Researcher: This site on a universal stress protein from Actinomycetota combines a strand's hydrogen-bonding edge, hydrophobic side chains and a helix bearing charges. How does one small binder accommodate all three?

Target sequence: MSIRKEFSRVVVGVDGSPSSKAALEFAAEEAKLRHAVLEIVHIWGLPTMAYGGYVSQLDDFEKDGVKFLDEIMTKAKESYPDITIESTIRQGPPAMALIERGNNADLVVVGSRGHGGFTGLMLGSVSQQLAHHANFPLVIVRNAKN

Starting 90-residue minibinder: SKAKKEALVKLMKKEIHEFLREVHELGGPVTIVFDTTTEEDAEEDPGVPPLDPYRNPDNGGTLVLSLRPADSLTAQDIIDFFAAARRAIQ

Computed backbone of the complex, before any changes:
């Protein structure tokens, strides 16, 4: 037998950025090569600054996240009909959620957050936290243009 | 130059996928930063070397591999980079 029948899992974090779209493409290709399940994870949350009395908007942010993930799932299933694709939605913080999912995965793939004033690779806080704390294989995909 | 960038990105992706299969079989977590930007595309020059291996001191020395196409790179440079990376994970 050239490939085991064991299920393995590739986790990808998505937020709609060009880097997360590139990360999804990479993750899907890897899941196909491994005959693995592709788990698409979206993390939503309120803006980090305290708004006082504005917690009533929480349901709207969750509904927007669900709608976004549903759209991503529809497109992914059309583009990659030969792989098993699952989805997971979580409320932030994003780095902790991705670490949690990664503990049961063979690979985690994320996009960078694009360009900022950060030193080195221009990584966002989520990808930087993952790089420093993950004990699983991690791919960070950066794409400067849409 | 665009043709060269495209060819390097394609080769880098192929080598990353092959390397990840070996990591799965040999063990040990790695981090790969696959950067498809060029030096001219960045808003600021990020200063990231095109092929850079190091061990992250903050998480027990996890091997980190950074890859970015650059005009100075050849296909052989990428092949040699992953040959060294394979030795580092064994």
């Amino acid at each position: 037998m050239s490939i085991r029948k064991e299920f393995s899992r590739v986790v990808v974090g998505v937020d709609g950025s060009p880097s997360s779209k590139a990360a999804l493409e990479f993750a899907a290709e890897e899941a196909k090569l491994r005959h693995a399940v592709l788990e698409i994870v979206h993390i939503w949350g309120l803006p980090t600054m305290a708004y006082g009395g504005y917690v009533s908007q929480l349901d709207d942010f969750e509904k927007d996240g669900v709608k976004f993930l549903d759209e991503i799932m529809t497109k992914a299933k059309e583009s990659y009909p030969d792989i098993t694709i699952e989805s997971t939605i979580r409320q932030g913080p994003p780095a902790m959620a991705l670490i949690e999912r990664g503990n049961n995965a063979d690979l985690v793939v994320v996009g960078s957050r694009g360009h900022g004033g950060f030193t080195g690779l221009m990584l966002g806080s989520v990808s930087q936290q993952l790089a420093h704390h993950a004990n699983f294989p991690l791919v960070i995909v950066r794409n400067a243009k849409n | 130059s665009k043709a060269k960038k495209e060819a390097l990105v394609k080769l880098m992706k192929k080598e990353i996928h092959e390397f990840l299969r070996e990591v799965h079989e040999l063990g040990g977590p790695v981090t790969i930063v696959f950067d498809t930007t060029t030096e001219e595309d960045a808003e600021e020059d990020p200063g990231v070397p095109p092929l850079d291996p190091y061990r992250n001191p903050d998480n027990g020395g996890t091997l980190v591999l950074s890859l970015r196409p650059a005009d100075s790179l050849t296909a052989q440079d990428i092949i040699d980079f992953f040959a060294a990376a394979r030795r580092a994970i064994q």

Modeller: The binder's first strand pairs with the backbone of target L138, I140 and R142, while its first helix lies against target F26, E30 and their neighbours. Every structure and effect here is a computed prediction, with no laboratory measurement behind it. Each variant is compared with the working design, the best so far.

Researcher: What happens with I32W in the binder's first strand and S66V in its third?

Modeller: The pair is predicted to be severely damaging. I32 originally makes backbone hydrogen bonds with target L138 and I140, and S66 grazes target L121. The variant has no reliable placement, so neither edit can be singled out.

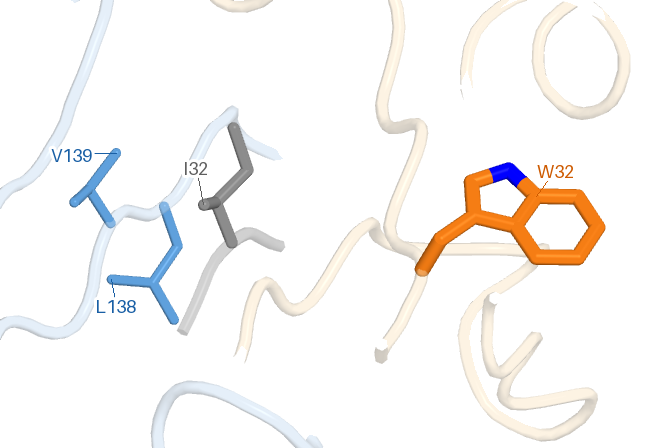
I32W overlaid on the earlier pose, with the old side chain gray, the new one orange and target L138 and V139 blue. These views use one predicted model apiece and draw its polar contacts as dashes; the text counts only contacts that most of the models share.

Researcher: And V30W with I32A, both in the first strand?

Modeller: These are predicted to be strongly deleterious. Both original residues hydrogen-bond to the backbone of target L138, and no dependable complex emerges after the edits. Adding bulk at one position and removing it at the other may unsettle the strand.

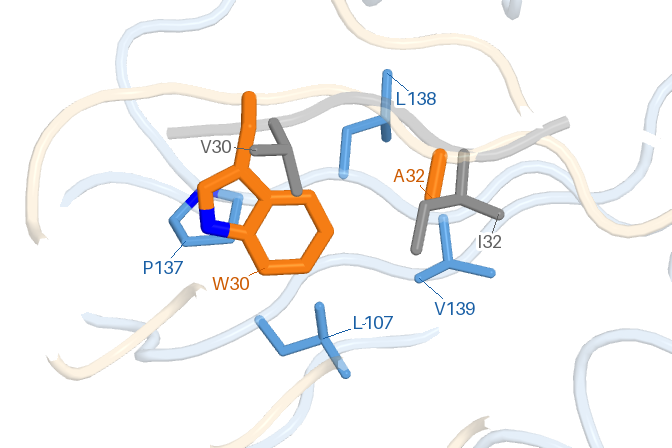
V30W and I32A beside target L107, P137, L138 and V139.

Researcher: How about V23K in the first helix with T31D in the first strand?

Modeller: The prediction is a very damaging effect. V23 rests on target P137 and T31 on target L138. Charges may be costly against those nonpolar surfaces, but the variant's position is too uncertain to tell.

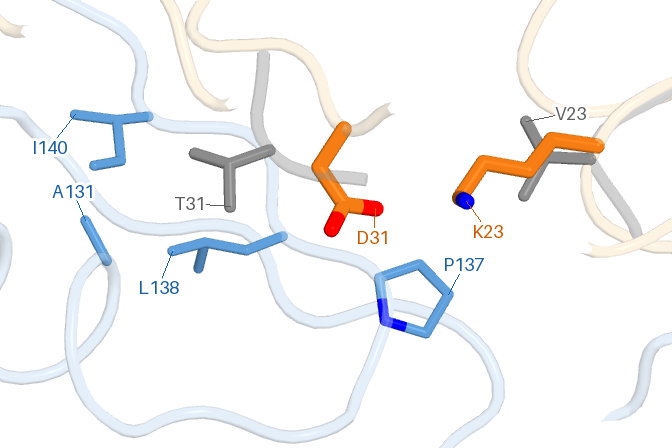
T31D and V23K near target A131, P137, L138 and I140.

Researcher: What does I32E do alone?

Modeller: It is predicted to be highly deleterious. E32 keeps no consistent target contact, the binder shifts, and binder V30 also loses its backbone bond to target L138. Although I32 contacts the target through its backbone, its hydrophobic, beta-branched side chain probably helps hold the strand in place.

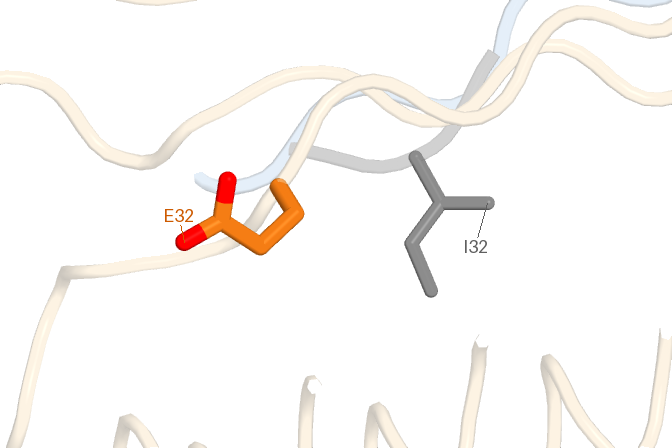
I32E, with the old binder laid onto the new pose and no target residue close enough to draw.

Researcher: And I32L with S66Q?

Modeller: Together they are predicted to be severely damaging. The original strand pairing and light touch on target L121 give way to an unreliable placement. Leucine is hydrophobic but not beta-branched, so shape may matter at position 32, though S66Q could also be responsible.

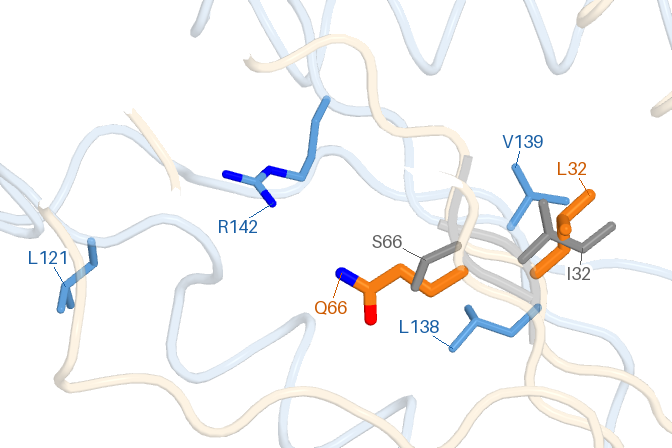
I32L and S66Q with target L121, L138, V139 and R142.

Researcher: What about L20V in the first helix and D58L in a loop?

Modeller: This variant is predicted to be strongly deleterious. L20 touches target F26, E30, L107 and V139, whereas V20 meets target F7 and L107 in a shifted pose. L58 loses the contact D58 has with target H132. Either loss could contribute.

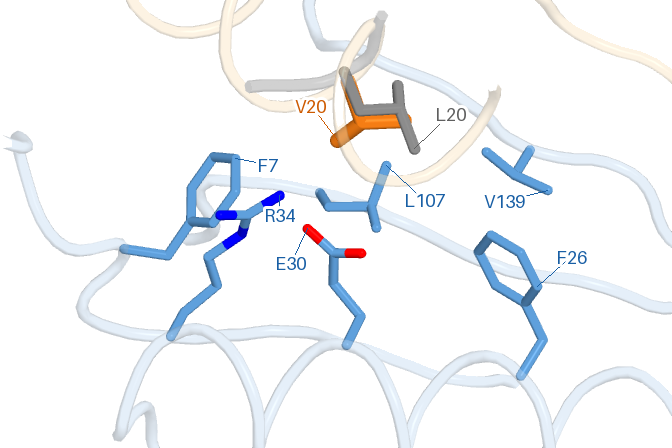
L20V among target F7, F26, E30, R34, L107 and V139.

Researcher: And L20F by itself?

Modeller: L20F is predicted to be highly damaging. The ring keeps target L107 and V139 and reaches P137, but loses F26 and E30. Binder H17 also loses target F26 and E29. Taken with the valine variant, this suggests that leucine's size and shape seat the helix.

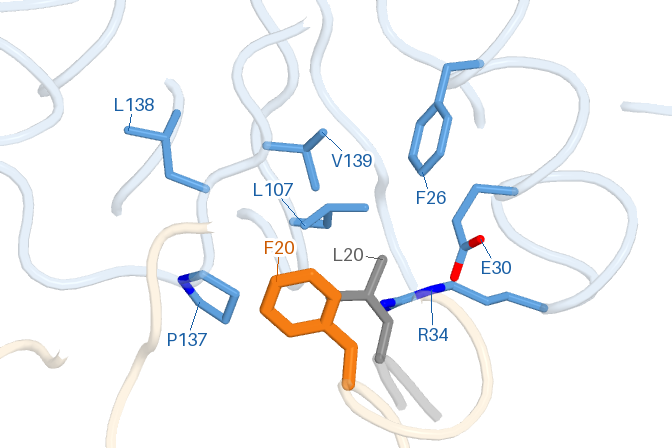
L20F amid target residues including F26, E30, L107, P137 and V139.

Researcher: What comes of E39D in a loop with D52E in the second strand?

Modeller: The pair is predicted to be beneficial, and both edits enter the working design. Neither position consistently touches the target before or after. Elsewhere, binder R21 gains contact with target R34, and binder H24 hydrogen-bonds to the backbone of target K5 and F7. The contacts do not explain how changing these acids' lengths does that.

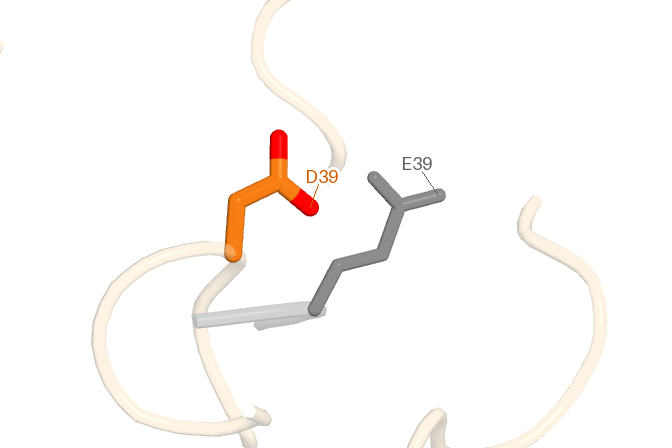
E39D, with no target residue near enough to draw.

Researcher: How does V33I in the first strand fare?

Modeller: It is predicted to be neutral and is not kept. Both side chains lie against target I140, so the extra carbon seems to add little. Binder D58 and N59 lose contact with target H132.

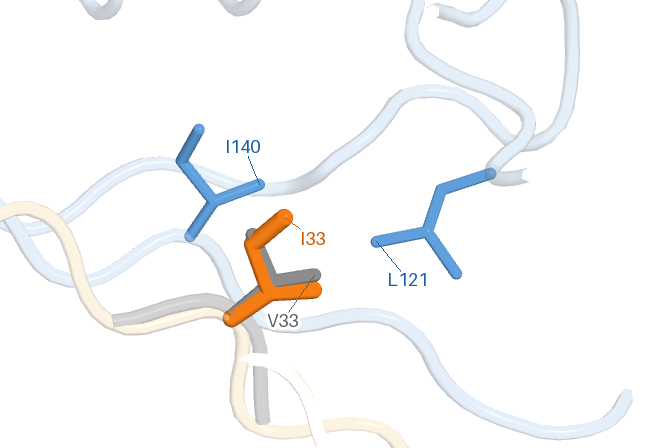
V33I beside target L121 and I140.

Researcher: And E25M in the first helix with N59T in a loop?

Modeller: They are predicted to be tolerated, leaving the working design unchanged. M25 rests against target R4, which binder E25 only brushes. T59 retains contact with target H132 but loses the asparagine's hydrogen bond to the backbone of target A131. These changes may cancel, or both be minor.

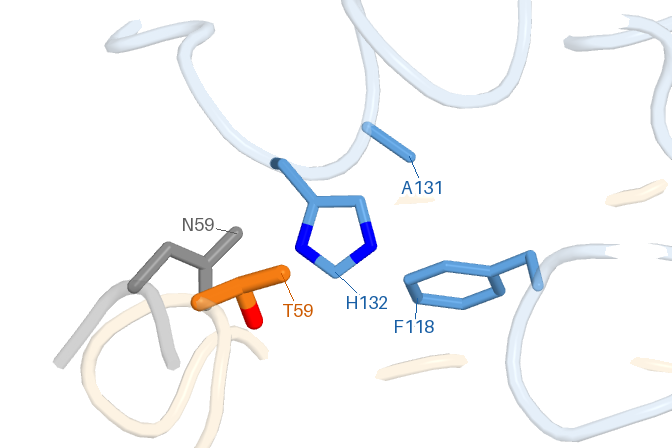
N59T near target F118, A131 and H132.

Researcher: What about P29L, in the loop before the first strand?

Modeller: P29L is predicted to be advantageous and is carried forward. In the working design, proline touches only target N135, while leucine covers N135, F136 and P137, plausibly burying more nonpolar surface. Binder T36 also gains a hydrogen bond to target N143, although binder V23 leaves target P137.

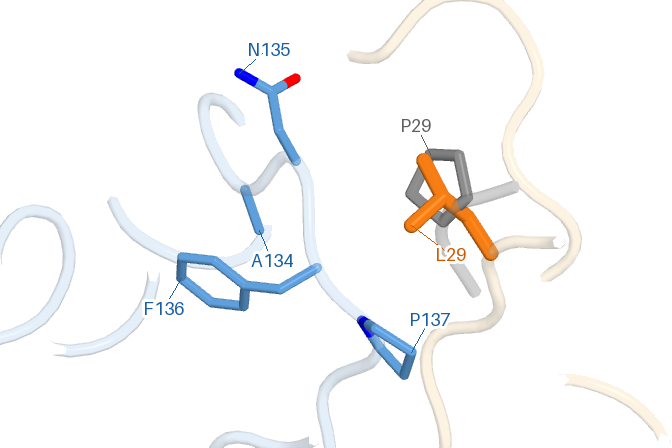
P29L alongside target A134, N135, F136 and P137.

Researcher: And I16T in the first helix?

Modeller: That is predicted to be deleterious. Both residues touch target F26, but the smaller, polar threonine probably suits the ring less. Binder K13 also loses a salt bridge to target E25, and binder T36 its bond to target N143.

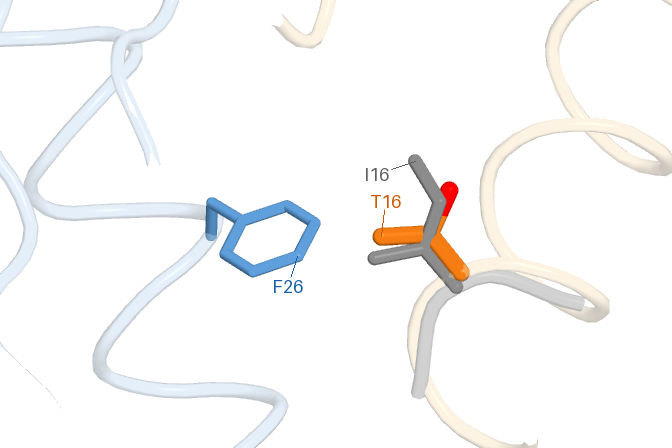
I16T next to target F26.

Researcher: What of F34N in the first strand with E43Q in a loop?

Modeller: The predicted effect is neutral, and neither is kept. N34 loses the ring's contact with target F26 but preserves the backbone bonds to target I140 and R142, which may matter more. Q43 gives up glancing contacts with target R142 and N146.

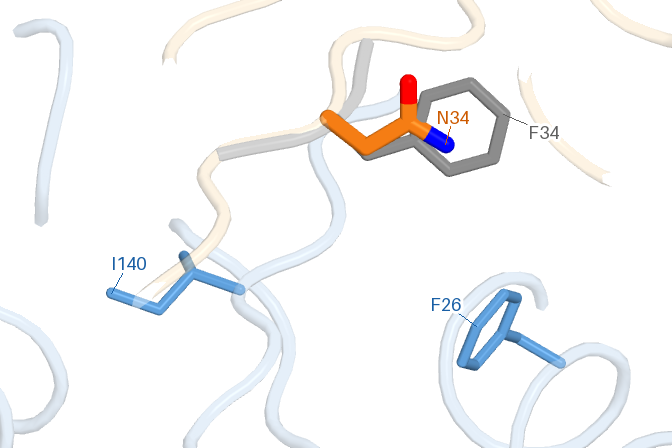
F34N with target F26 and I140.

Researcher: And the loop edits A42Y and E43L?

Modeller: The combination is predicted to be tolerated but is not adopted. Y42 lies against target A144, which alanine only skims, and L43 loses the glutamate's faint contacts. Salt bridges from binder D35 and D45 to target R142 disappear, suggesting that they are dispensable here.

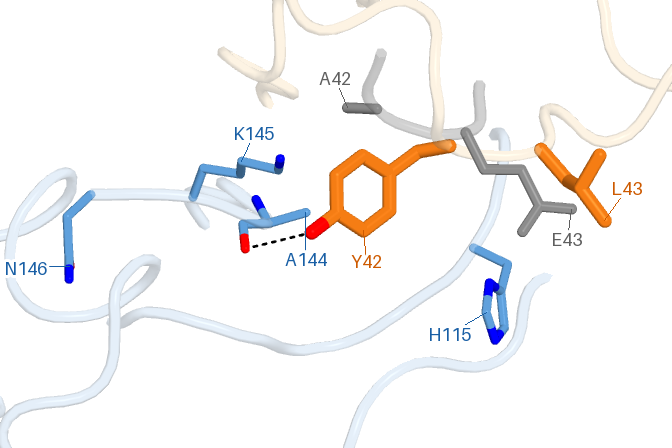
A42Y and E43L near target H115, A144, K145 and N146.

Researcher: What does T36V do, just past the first strand?

Modeller: It is predicted to be neutral, so threonine stays. Valine keeps the backbone pairing with target R142 and replaces the hydroxyl's hydrogen bonds with packing against target V141 and N143, apparently an even trade.

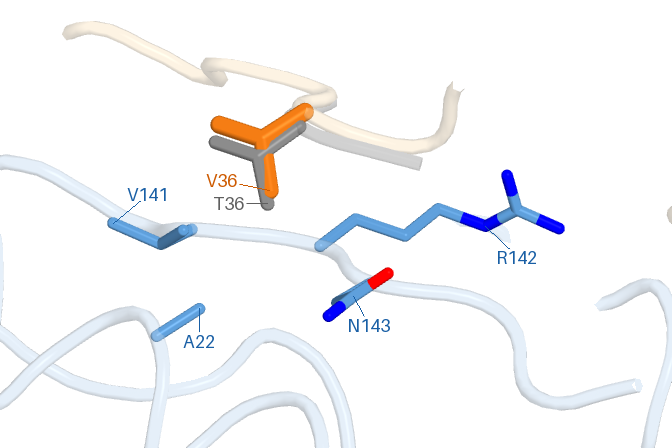
T36V among target A22, V141, R142 and N143.

Researcher: And E43D in the loop with V64F in the third strand?

Modeller: These are predicted to be damaging. D43 loses light contacts with target R142 and N146, while position 64 has no lasting target contact either way. Binder T36 and T37 lose hydrogen bonds to target N143 and A144. Phenylalanine might disturb the binder's own packing, but the two edits' effects cannot be separated.

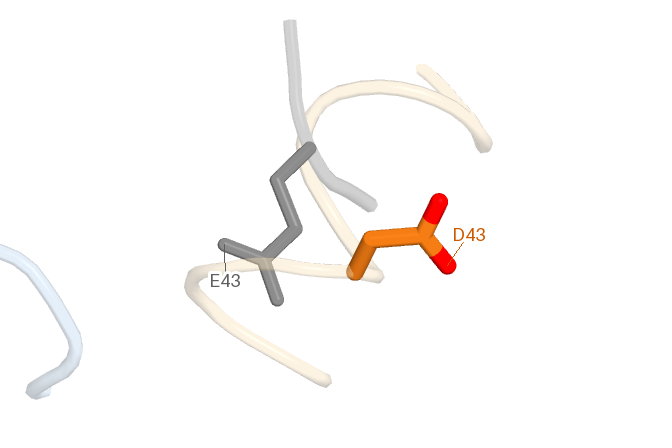
E43D, with the old binder superposed on the new pose and no target residue within drawing distance.

Researcher: Which design comes out best overall?

Modeller: The one carrying E39D, D52E and P29L, which together are predicted to be highly advantageous over the start, with a confidently modelled interface.

Its sequence: SKAKKEALVKLMKKEIHEFLREVHELGGLVTIVFDTTTDEDAEEDPGVPPLEPYRNPDNGGTLVLSLRPADSLTAQDIIDFFAAARRAIQ

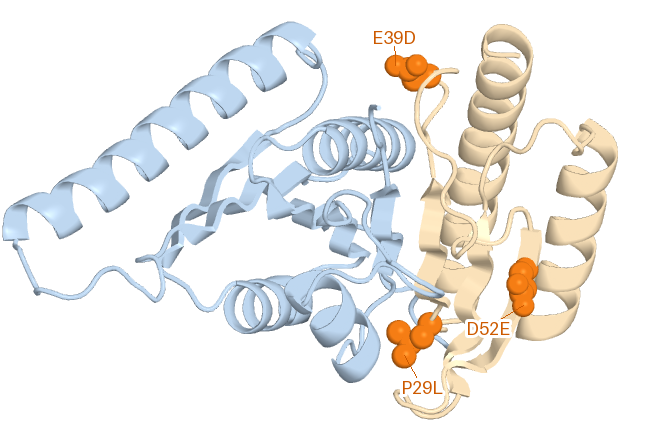
The final complex, with the target pale blue, the binder pale orange and side chains that differ from the start as orange spheres.

Researcher: So what does this target want from a binder?

Modeller: The predictions favor a binder whose positions 30, 32, 34 and 36 pair with the backbone of target L138, I140 and R142. Isoleucine is preferred at 32, while 34 and 36 allow some side-chain variation. On the binder helix, they favor hydrophobic I16 against target F26 and L20 against target F26, L107 and V139. Binder K13 and H17 supply polar partners for the target helix's acids, though no edit tests them. Leucine at binder position 29 suits the target loop from N135 to P137.

The predictions argue against glutamate at 32, phenylalanine at 20 and threonine at 16. Paired edits also suggest caution with other replacements at 20 and 32, bulk at 30 or 64, and charges at 23 or 31.